# Antibody recognition of a fungal ferroxidase

The target was a ferroxidase from Agaricomycetes.

Target sequence: MSKYHDLADESMDRLLESLEEIVENAEGAEDWEVDYSSGVLTLKVGEHGTYVINKQPPNMQIWLSSPTSGPKRYDYSNDNGGVWFYARDNKSLKNLLEEELKVILGNPVDVQA

Starting antibody Fv, with heavy and light chains each numbered sequentially: VH: EVQLVQSGAEVKKPGSSVKVSCKASGYTSTNYYIHWVRQAPGQGLEWIGEIYPFGPFAKYNQKFKDRATLTVDKSTSTAYMELSSLRSEDTAVYYCAREDAEDDDGAFDVWGQGTLVTVSS VL: DIQMTQSPSSVSASVGDRVTITCKASQSIRGGLAWYQQKPGKSPKLLIYKAGNLQSGVPSRFSDSGSGTDFTLTISSLQPEDFATYFCQQNYLLPVTFGGGTKVEIK

The two are predicted to dock like this:
């Protein structure tokens, strides 16, 4: 359990830092906002809605609610170099966000988790 | 009353396309995926794909990825499944079904009545 | 893909009999297992979801058990209205897959 919190907190901090950079610098993100409090990260993407990304300690997961593709539930996977991975979709949290934010912004972005 | 109401039966020639509609009513569609499943005569159920009603993002069974297109018209709460390059093997009843996006049970609790698509020359 | 192997393919039974249908996944699944009833000419109807949860309006004679790869649907006392085909479903990994079906016939 404490190992889960260490891994998840580090990932949420990296995610926050990279999303703050996107919100500050990316063309098209002028009215975006990112906040992180008590294990819950929100990324408001203007008229497209709000991503909610939260720690889910009982399942040892990180959960994402995408305004455009719905909920995702990520497990930590050492086999893929230490990423949060959603086996059902065969996709990491990082890749999911990069793909969806690229569609919203029209340009690629770099997300760290 | 929660309902998924599908468009009527279609008779198609090989090589053509079909577009089946699925209109949702009686619930707030924002919390539900729409799935498409088909059943050939005397056969089991085969999943085609899923779509989330507020986004352009669909997931497909790889078997259909090159021929199937799932879309949603949010203003009418209607999902669509288009299947192109039809063959006689595509003759089946096509169902839409919903899945609660907030639950992790994966079950399809409401199904449309089905749309028979017959492909014959 | 996760293959769902369902057995038996058919069963003939009398009213009042206990009927057991099995479903085996080609790999372990965590959640997303459901059971459906389909009567001739009708769309499938959800019976049980999330292993052990009866859908509203489903009689208590229906139950399931299992985890991992091995799952069972039981009808404790078969009734005339239970004549149907039954399917299991996994929605743990894409693509969503169904068992081949079990046709229950009343003698």

All structures and changes in binding were computed predictions, not measurements.

Variant 1. The edit was heavy Ala101 to Ile, in CDR-H3, where the alanine rested against target Pro71. Predicted binding deteriorated sharply, and the starting design remained the parent. The variant could not be placed reliably on the target, so its contacts were unknown. A plausible inference was that the space beside the proline admitted a methyl group but not a larger, branched side chain.

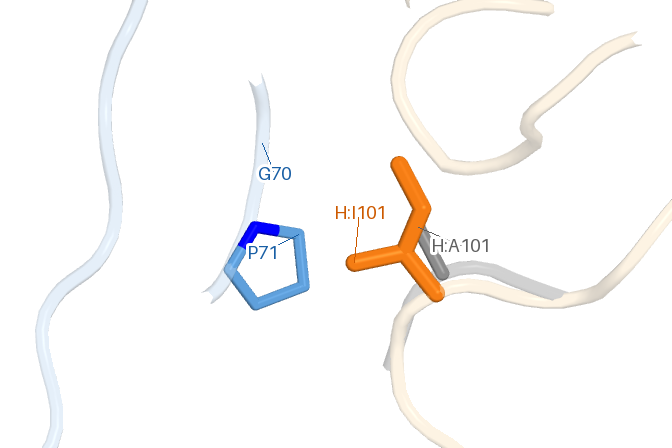
Heavy Ala101 to Ile, laid onto the parent's pose, with the old side chain gray, the new one orange, and target Gly70 and Pro71 blue. Only one of the repeated predictions is pictured each time, with dashes for its possible hydrogen bonds; the text goes by what most predictions agree on, which may be fewer bonds.

Variant 2. Heavy Phe57 to Ser removed a CDR-H2 ring that lay against target Thr68, Ser69, Glu100 and Val103. Modelled affinity increased relative to the parent, and the edit was carried forward. The serine touched only target Ser69. Heavy Tyr33 lost its hydrogen bond to that residue's backbone, while heavy Lys59 was no longer near the like charge of target Lys91. The smaller residue may have let the loop settle with less strain or repulsion.

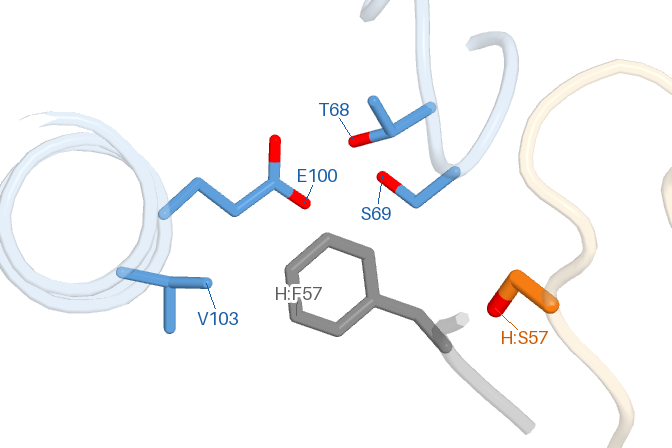
Heavy Phe57 to Ser, with target Thr68, Ser69, Glu100 and Val103.

Variant 3. Light Asn91 to Ser shortened a CDR-L3 residue that hydrogen-bonded to target Arg88. The edit was expected to raise affinity, and this variant became the parent. The serine only grazed the arginine, but heavy Glu99 gained a salt bridge to it. Heavy Tyr33 also recovered its bond to the target Ser69 backbone, and heavy Tyr52 reached target Pro71. The likely benefit was that the arginine exchanged a neutral partner for a charged one.

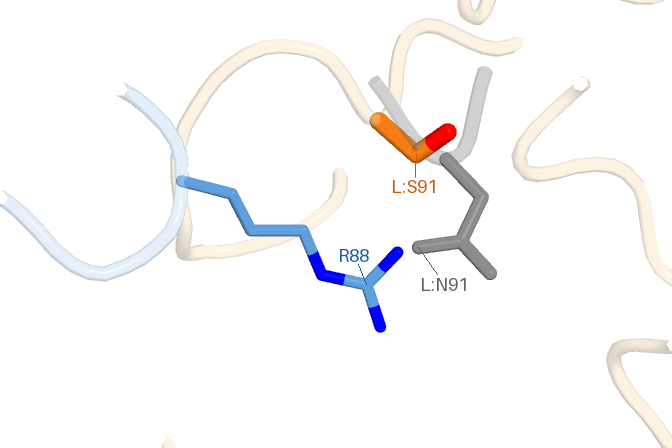
Light Asn91 to Ser, beside target Arg88.

Variant 4. Heavy Tyr52 to Ala removed the CDR-H2 ring that covered target Thr68, Ser69, Gly70 and Pro71. The computed effect on binding was strongly unfavorable, and the parent was kept. No dependable model of the complex emerged. A flat aromatic face suits the exposed backbone of a loop of small residues, and alanine probably left that surface unsupported.

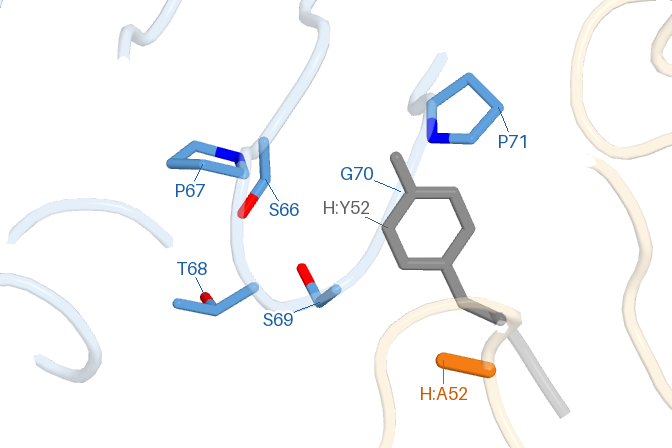
Heavy Tyr52 to Ala, with the target stretch from Ser66 to Pro71.

Variant 5. Heavy His35 to Phe altered a CDR-H1 residue in marginal contact with target Arg88. Predicted binding was impaired, and the edit was dropped. The phenylalanine lay more fully against the arginine, but a larger, nonpolar ring may have been a poor neighbor for the salt bridges around that charge.

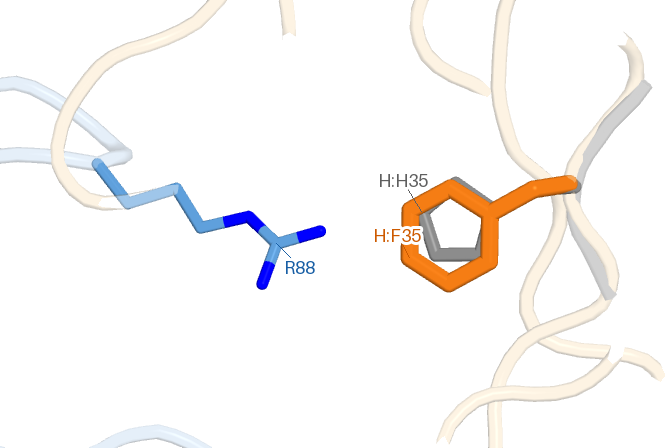
Heavy His35 to Phe, beside target Arg88.

Variant 6. Heavy Glu50 to Arg reversed the charge of a CDR-H2 residue that formed a salt bridge with target Arg88. Binding deteriorated in the prediction, and the parent stood. The new arginine paired with target Asp89, which lost its bridge to heavy Lys59, and lay near the positive charges of target Lys72 and Arg88. Heavy Lys59 also approached target Lys91. Repulsion and the lost pairings probably outweighed the new bonds that heavy Asp104 and light Ser91 made to target Arg88.

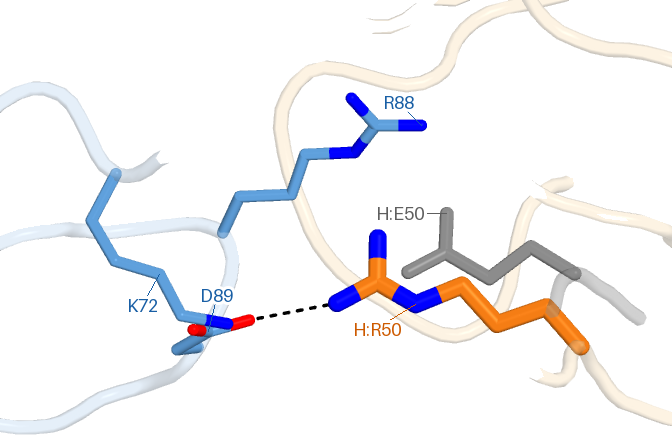
Heavy Glu50 to Arg, with target Lys72, Arg88 and Asp89.

Variant 7. Light Leu94 to Asp placed an acid in CDR-L3 where leucine leaned on target Arg88. Modelled affinity roughly matched that of the parent, which was retained. The aspartate sat near the like charge of target Asp89, heavy Lys59 approached target Arg88, and heavy Tyr52 lost touch with target Pro71. A backbone hydrogen bond gained between heavy Glu102 and target Arg73 may have offset these costs.

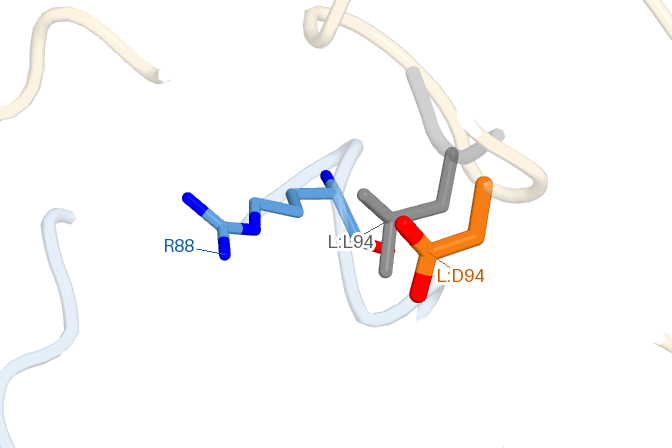
Light Leu94 to Asp, beside target Arg88.

Variant 8. Light Leu93 to Asp changed the neighboring CDR-L3 residue, which rested on target Ala87. The edit was expected to lower affinity and was not kept. The aspartate made only glancing contact with target Ala87 and Arg88. A short, strongly hydrated acid was probably unable to cover the alanine as the leucine had.

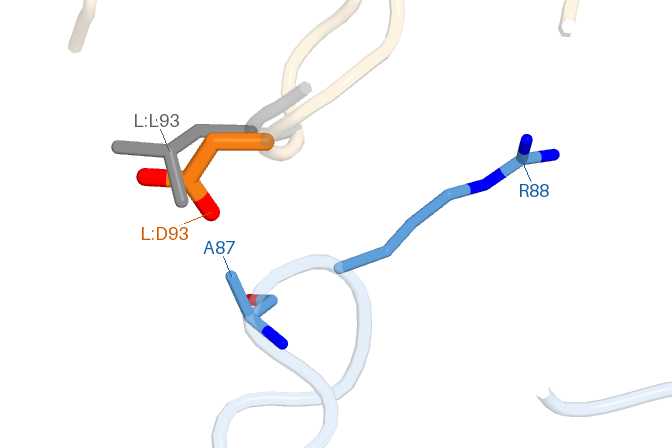
Light Leu93 to Asp, with target Ala87 and Arg88.

Variant 9. Heavy His35 to Tyr replaced the CDR-H1 histidine at the fringe of target Arg88. The predicted effect on binding was strongly unfavorable, and the histidine stayed. The tyrosine hydrogen-bonded to the arginine, and light Ser91 gained a backbone hydrogen bond to it, but the salt bridge from heavy Glu99 was lost. Like phenylalanine, tyrosine probably crowded the site, with the added cost of displacing a charged partner.

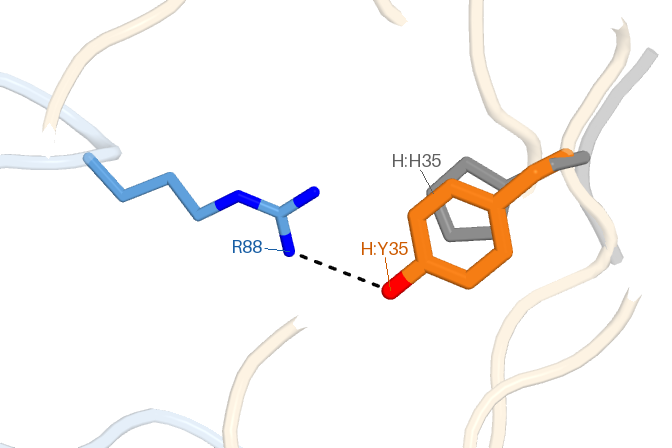
Heavy His35 to Tyr, beside target Arg88.

Variant 10. Light Leu94 to Phe enlarged the CDR-L3 side chain lying against target Arg88. Computed binding was essentially preserved, and the parent was unchanged. The ring kept the arginine contact, while heavy Asn31 met target Pro71 and heavy Tyr33 met target Gly70. With aspartate also tolerated, side-chain identity appeared to matter little here.

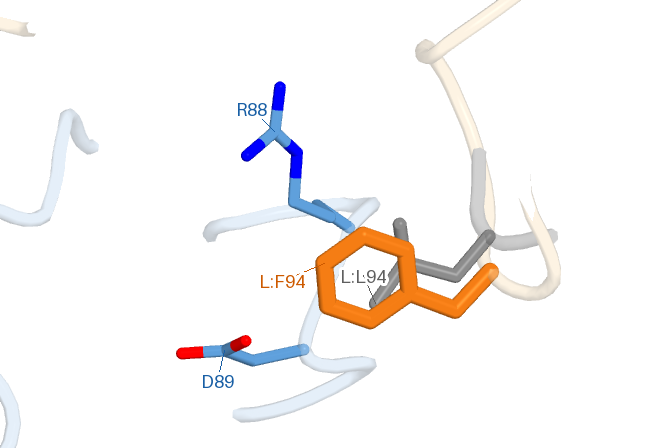
Light Leu94 to Phe, with target Arg88 and Asp89.

Variant 11. Heavy Glu102 to Ile removed a CDR-H3 charge that only brushed target Trp63 and Arg73. Predicted binding held steady, and the edit was not adopted. The isoleucine made a backbone hydrogen bond to target Arg73, and heavy Asn31 gained contact with target Pro71. Such a bond needs no particular side chain, which may explain why the acid was dispensable.

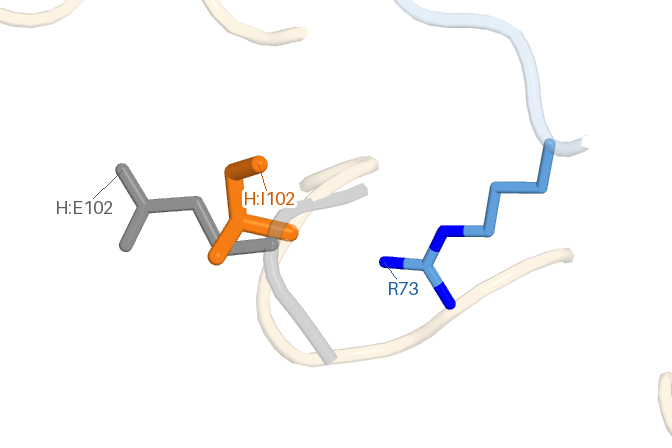
Heavy Glu102 to Ile, beside target Arg73.

Variant 12. Light Ser91 to Arg put a long, basic residue in CDR-L3 where serine scarcely reached target Arg88. Modelled affinity decreased relative to the parent, so the serine was retained. The two arginines lay close together, and heavy Tyr33 lost both its packing and its hydrogen bond with target Pro71. Heavy Glu102 gained a backbone bond to target Arg73, but bulk and repulsion probably dominated.

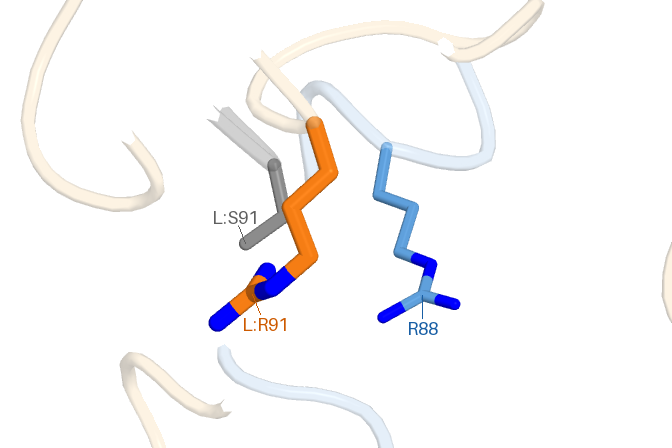
Light Ser91 to Arg, beside target Arg88.

Variant 13. Heavy Glu99 to Asp took one methylene from the CDR-H3 acid paired with target Arg88. The edit was expected to weaken binding and was set aside. The salt bridge persisted, so the contacts did not explain the result. The shorter acid may have reached the arginine with poorer geometry.

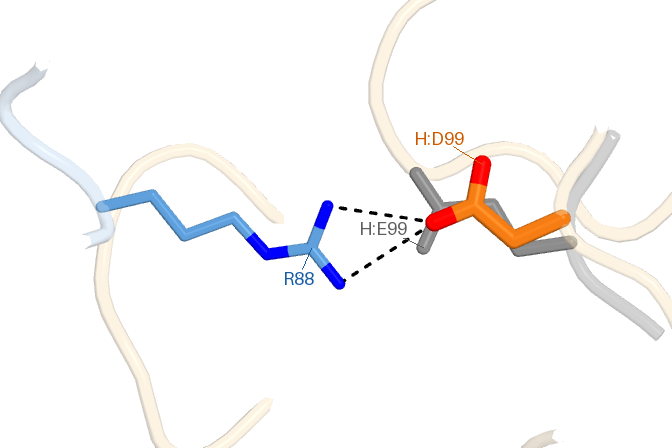
Heavy Glu99 to Asp, beside target Arg88.

Variant 14. Light Tyr92 to Phe removed the hydroxyl from a CDR-L3 residue in contact with target Ala87. The computed effect on binding was neutral, and the parent was kept. Phenylalanine made the same contact, suggesting that the hydroxyl contributed little.

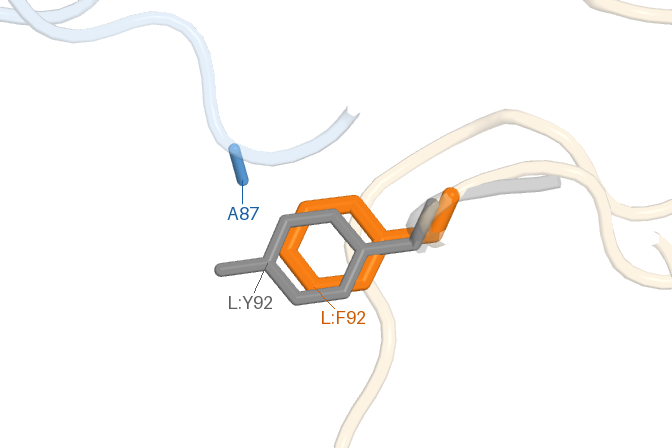
Light Tyr92 to Phe, beside target Ala87.

Variant 15. Light Leu93 to Arg introduced a positive charge at the CDR-L3 position covering target Ala87. Predicted binding was improved, and the variant became the parent. The arginine kept that contact, light Leu94 gained a backbone-to-backbone hydrogen bond with target Arg88, and heavy Glu102 gained a backbone bond to target Arg73. In exchange, heavy Tyr33 lost its bond to target Ser69, heavy Tyr52 left target Pro71, and heavy Lys59 lost its bridge to target Asp89 and neared target Lys91. Unlike aspartate, arginine has a long aliphatic stem, which may have preserved the packing while allowing better backbone pairing.

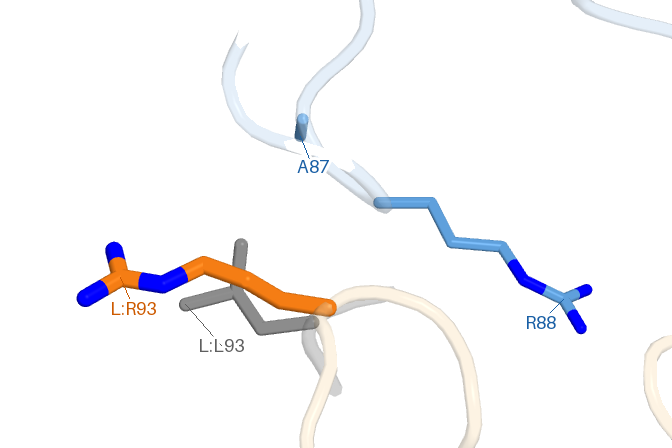
Light Leu93 to Arg, with target Ala87 and Arg88.

Variant 16. Heavy Tyr52 to Trp enlarged the CDR-H2 ring lying across target Thr68, Ser69 and Gly70. Modelled binding deteriorated, and the tyrosine was kept. The tryptophan touched target Ser69, Gly70 and Pro71 but no longer Thr68. Together with the alanine result, this suggested that the loop favored a ring of about tyrosine's size and shape.

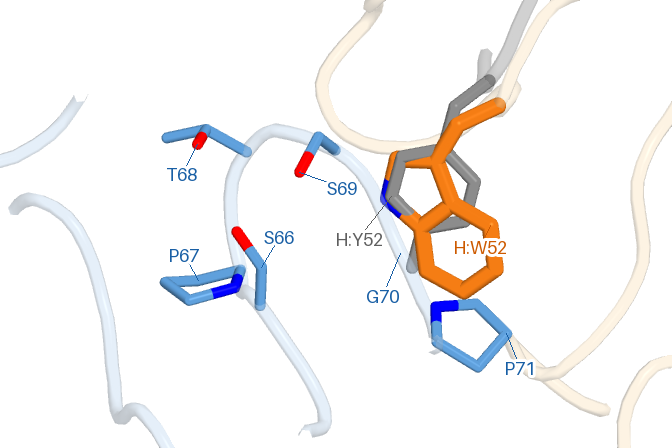
Heavy Tyr52 to Trp, with the target stretch from Ser66 to Pro71.

The best design overall was variant 15, which combined heavy Phe57 to Ser, light Asn91 to Ser and light Leu93 to Arg. It was predicted to bind far better than the starting antibody, although its interface was modelled with only moderate confidence.

Final sequence: VH: EVQLVQSGAEVKKPGSSVKVSCKASGYTSTNYYIHWVRQAPGQGLEWIGEIYPFGPSAKYNQKFKDRATLTVDKSTSTAYMELSSLRSEDTAVYYCAREDAEDDDGAFDVWGQGTLVTVSS VL: DIQMTQSPSSVSASVGDRVTITCKASQSIRGGLAWYQQKPGKSPKLLIYKAGNLQSGVPSRFSDSGSGTDFTLTISSLQPEDFATYFCQQSYRLPVTFGGGTKVEIK

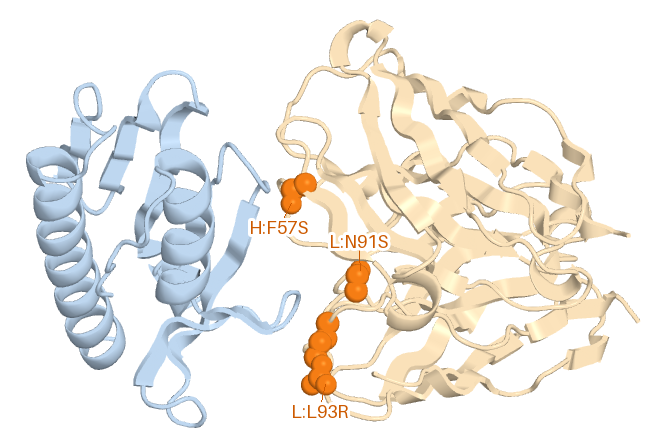
The final complex, with the target pale blue, the binder pale orange, and side chains that differ from the start as orange spheres.

The predictions favored a binder that met target Arg88 with two glutamates, heavy Glu50 and Glu99, and left room around them with serine at light 91 and histidine at heavy 35. Beside that site, target Ala87 was best served by a long side chain at light 93, arginine more than leucine, while light Tyr92 and Leu94 paired with the target Arg88 backbone. Along target Thr68 to Pro71, the favored residues were tyrosine at heavy 52, serine at heavy 57 and alanine at heavy 101. The final model also joined heavy Tyr33 to target Pro71, heavy Asp104 to target Arg73 and light Arg30 to target Asp75, although no edit tested those binder residues.

Light 92, light 94 and heavy 102 tolerated the replacements tried. The predictions disfavored positive charge at heavy 50 or light 91, larger rings at heavy 35, a shorter acid at heavy 99, aspartate at light 93, branched bulk at heavy 101, and either removal or enlargement of the ring at heavy 52.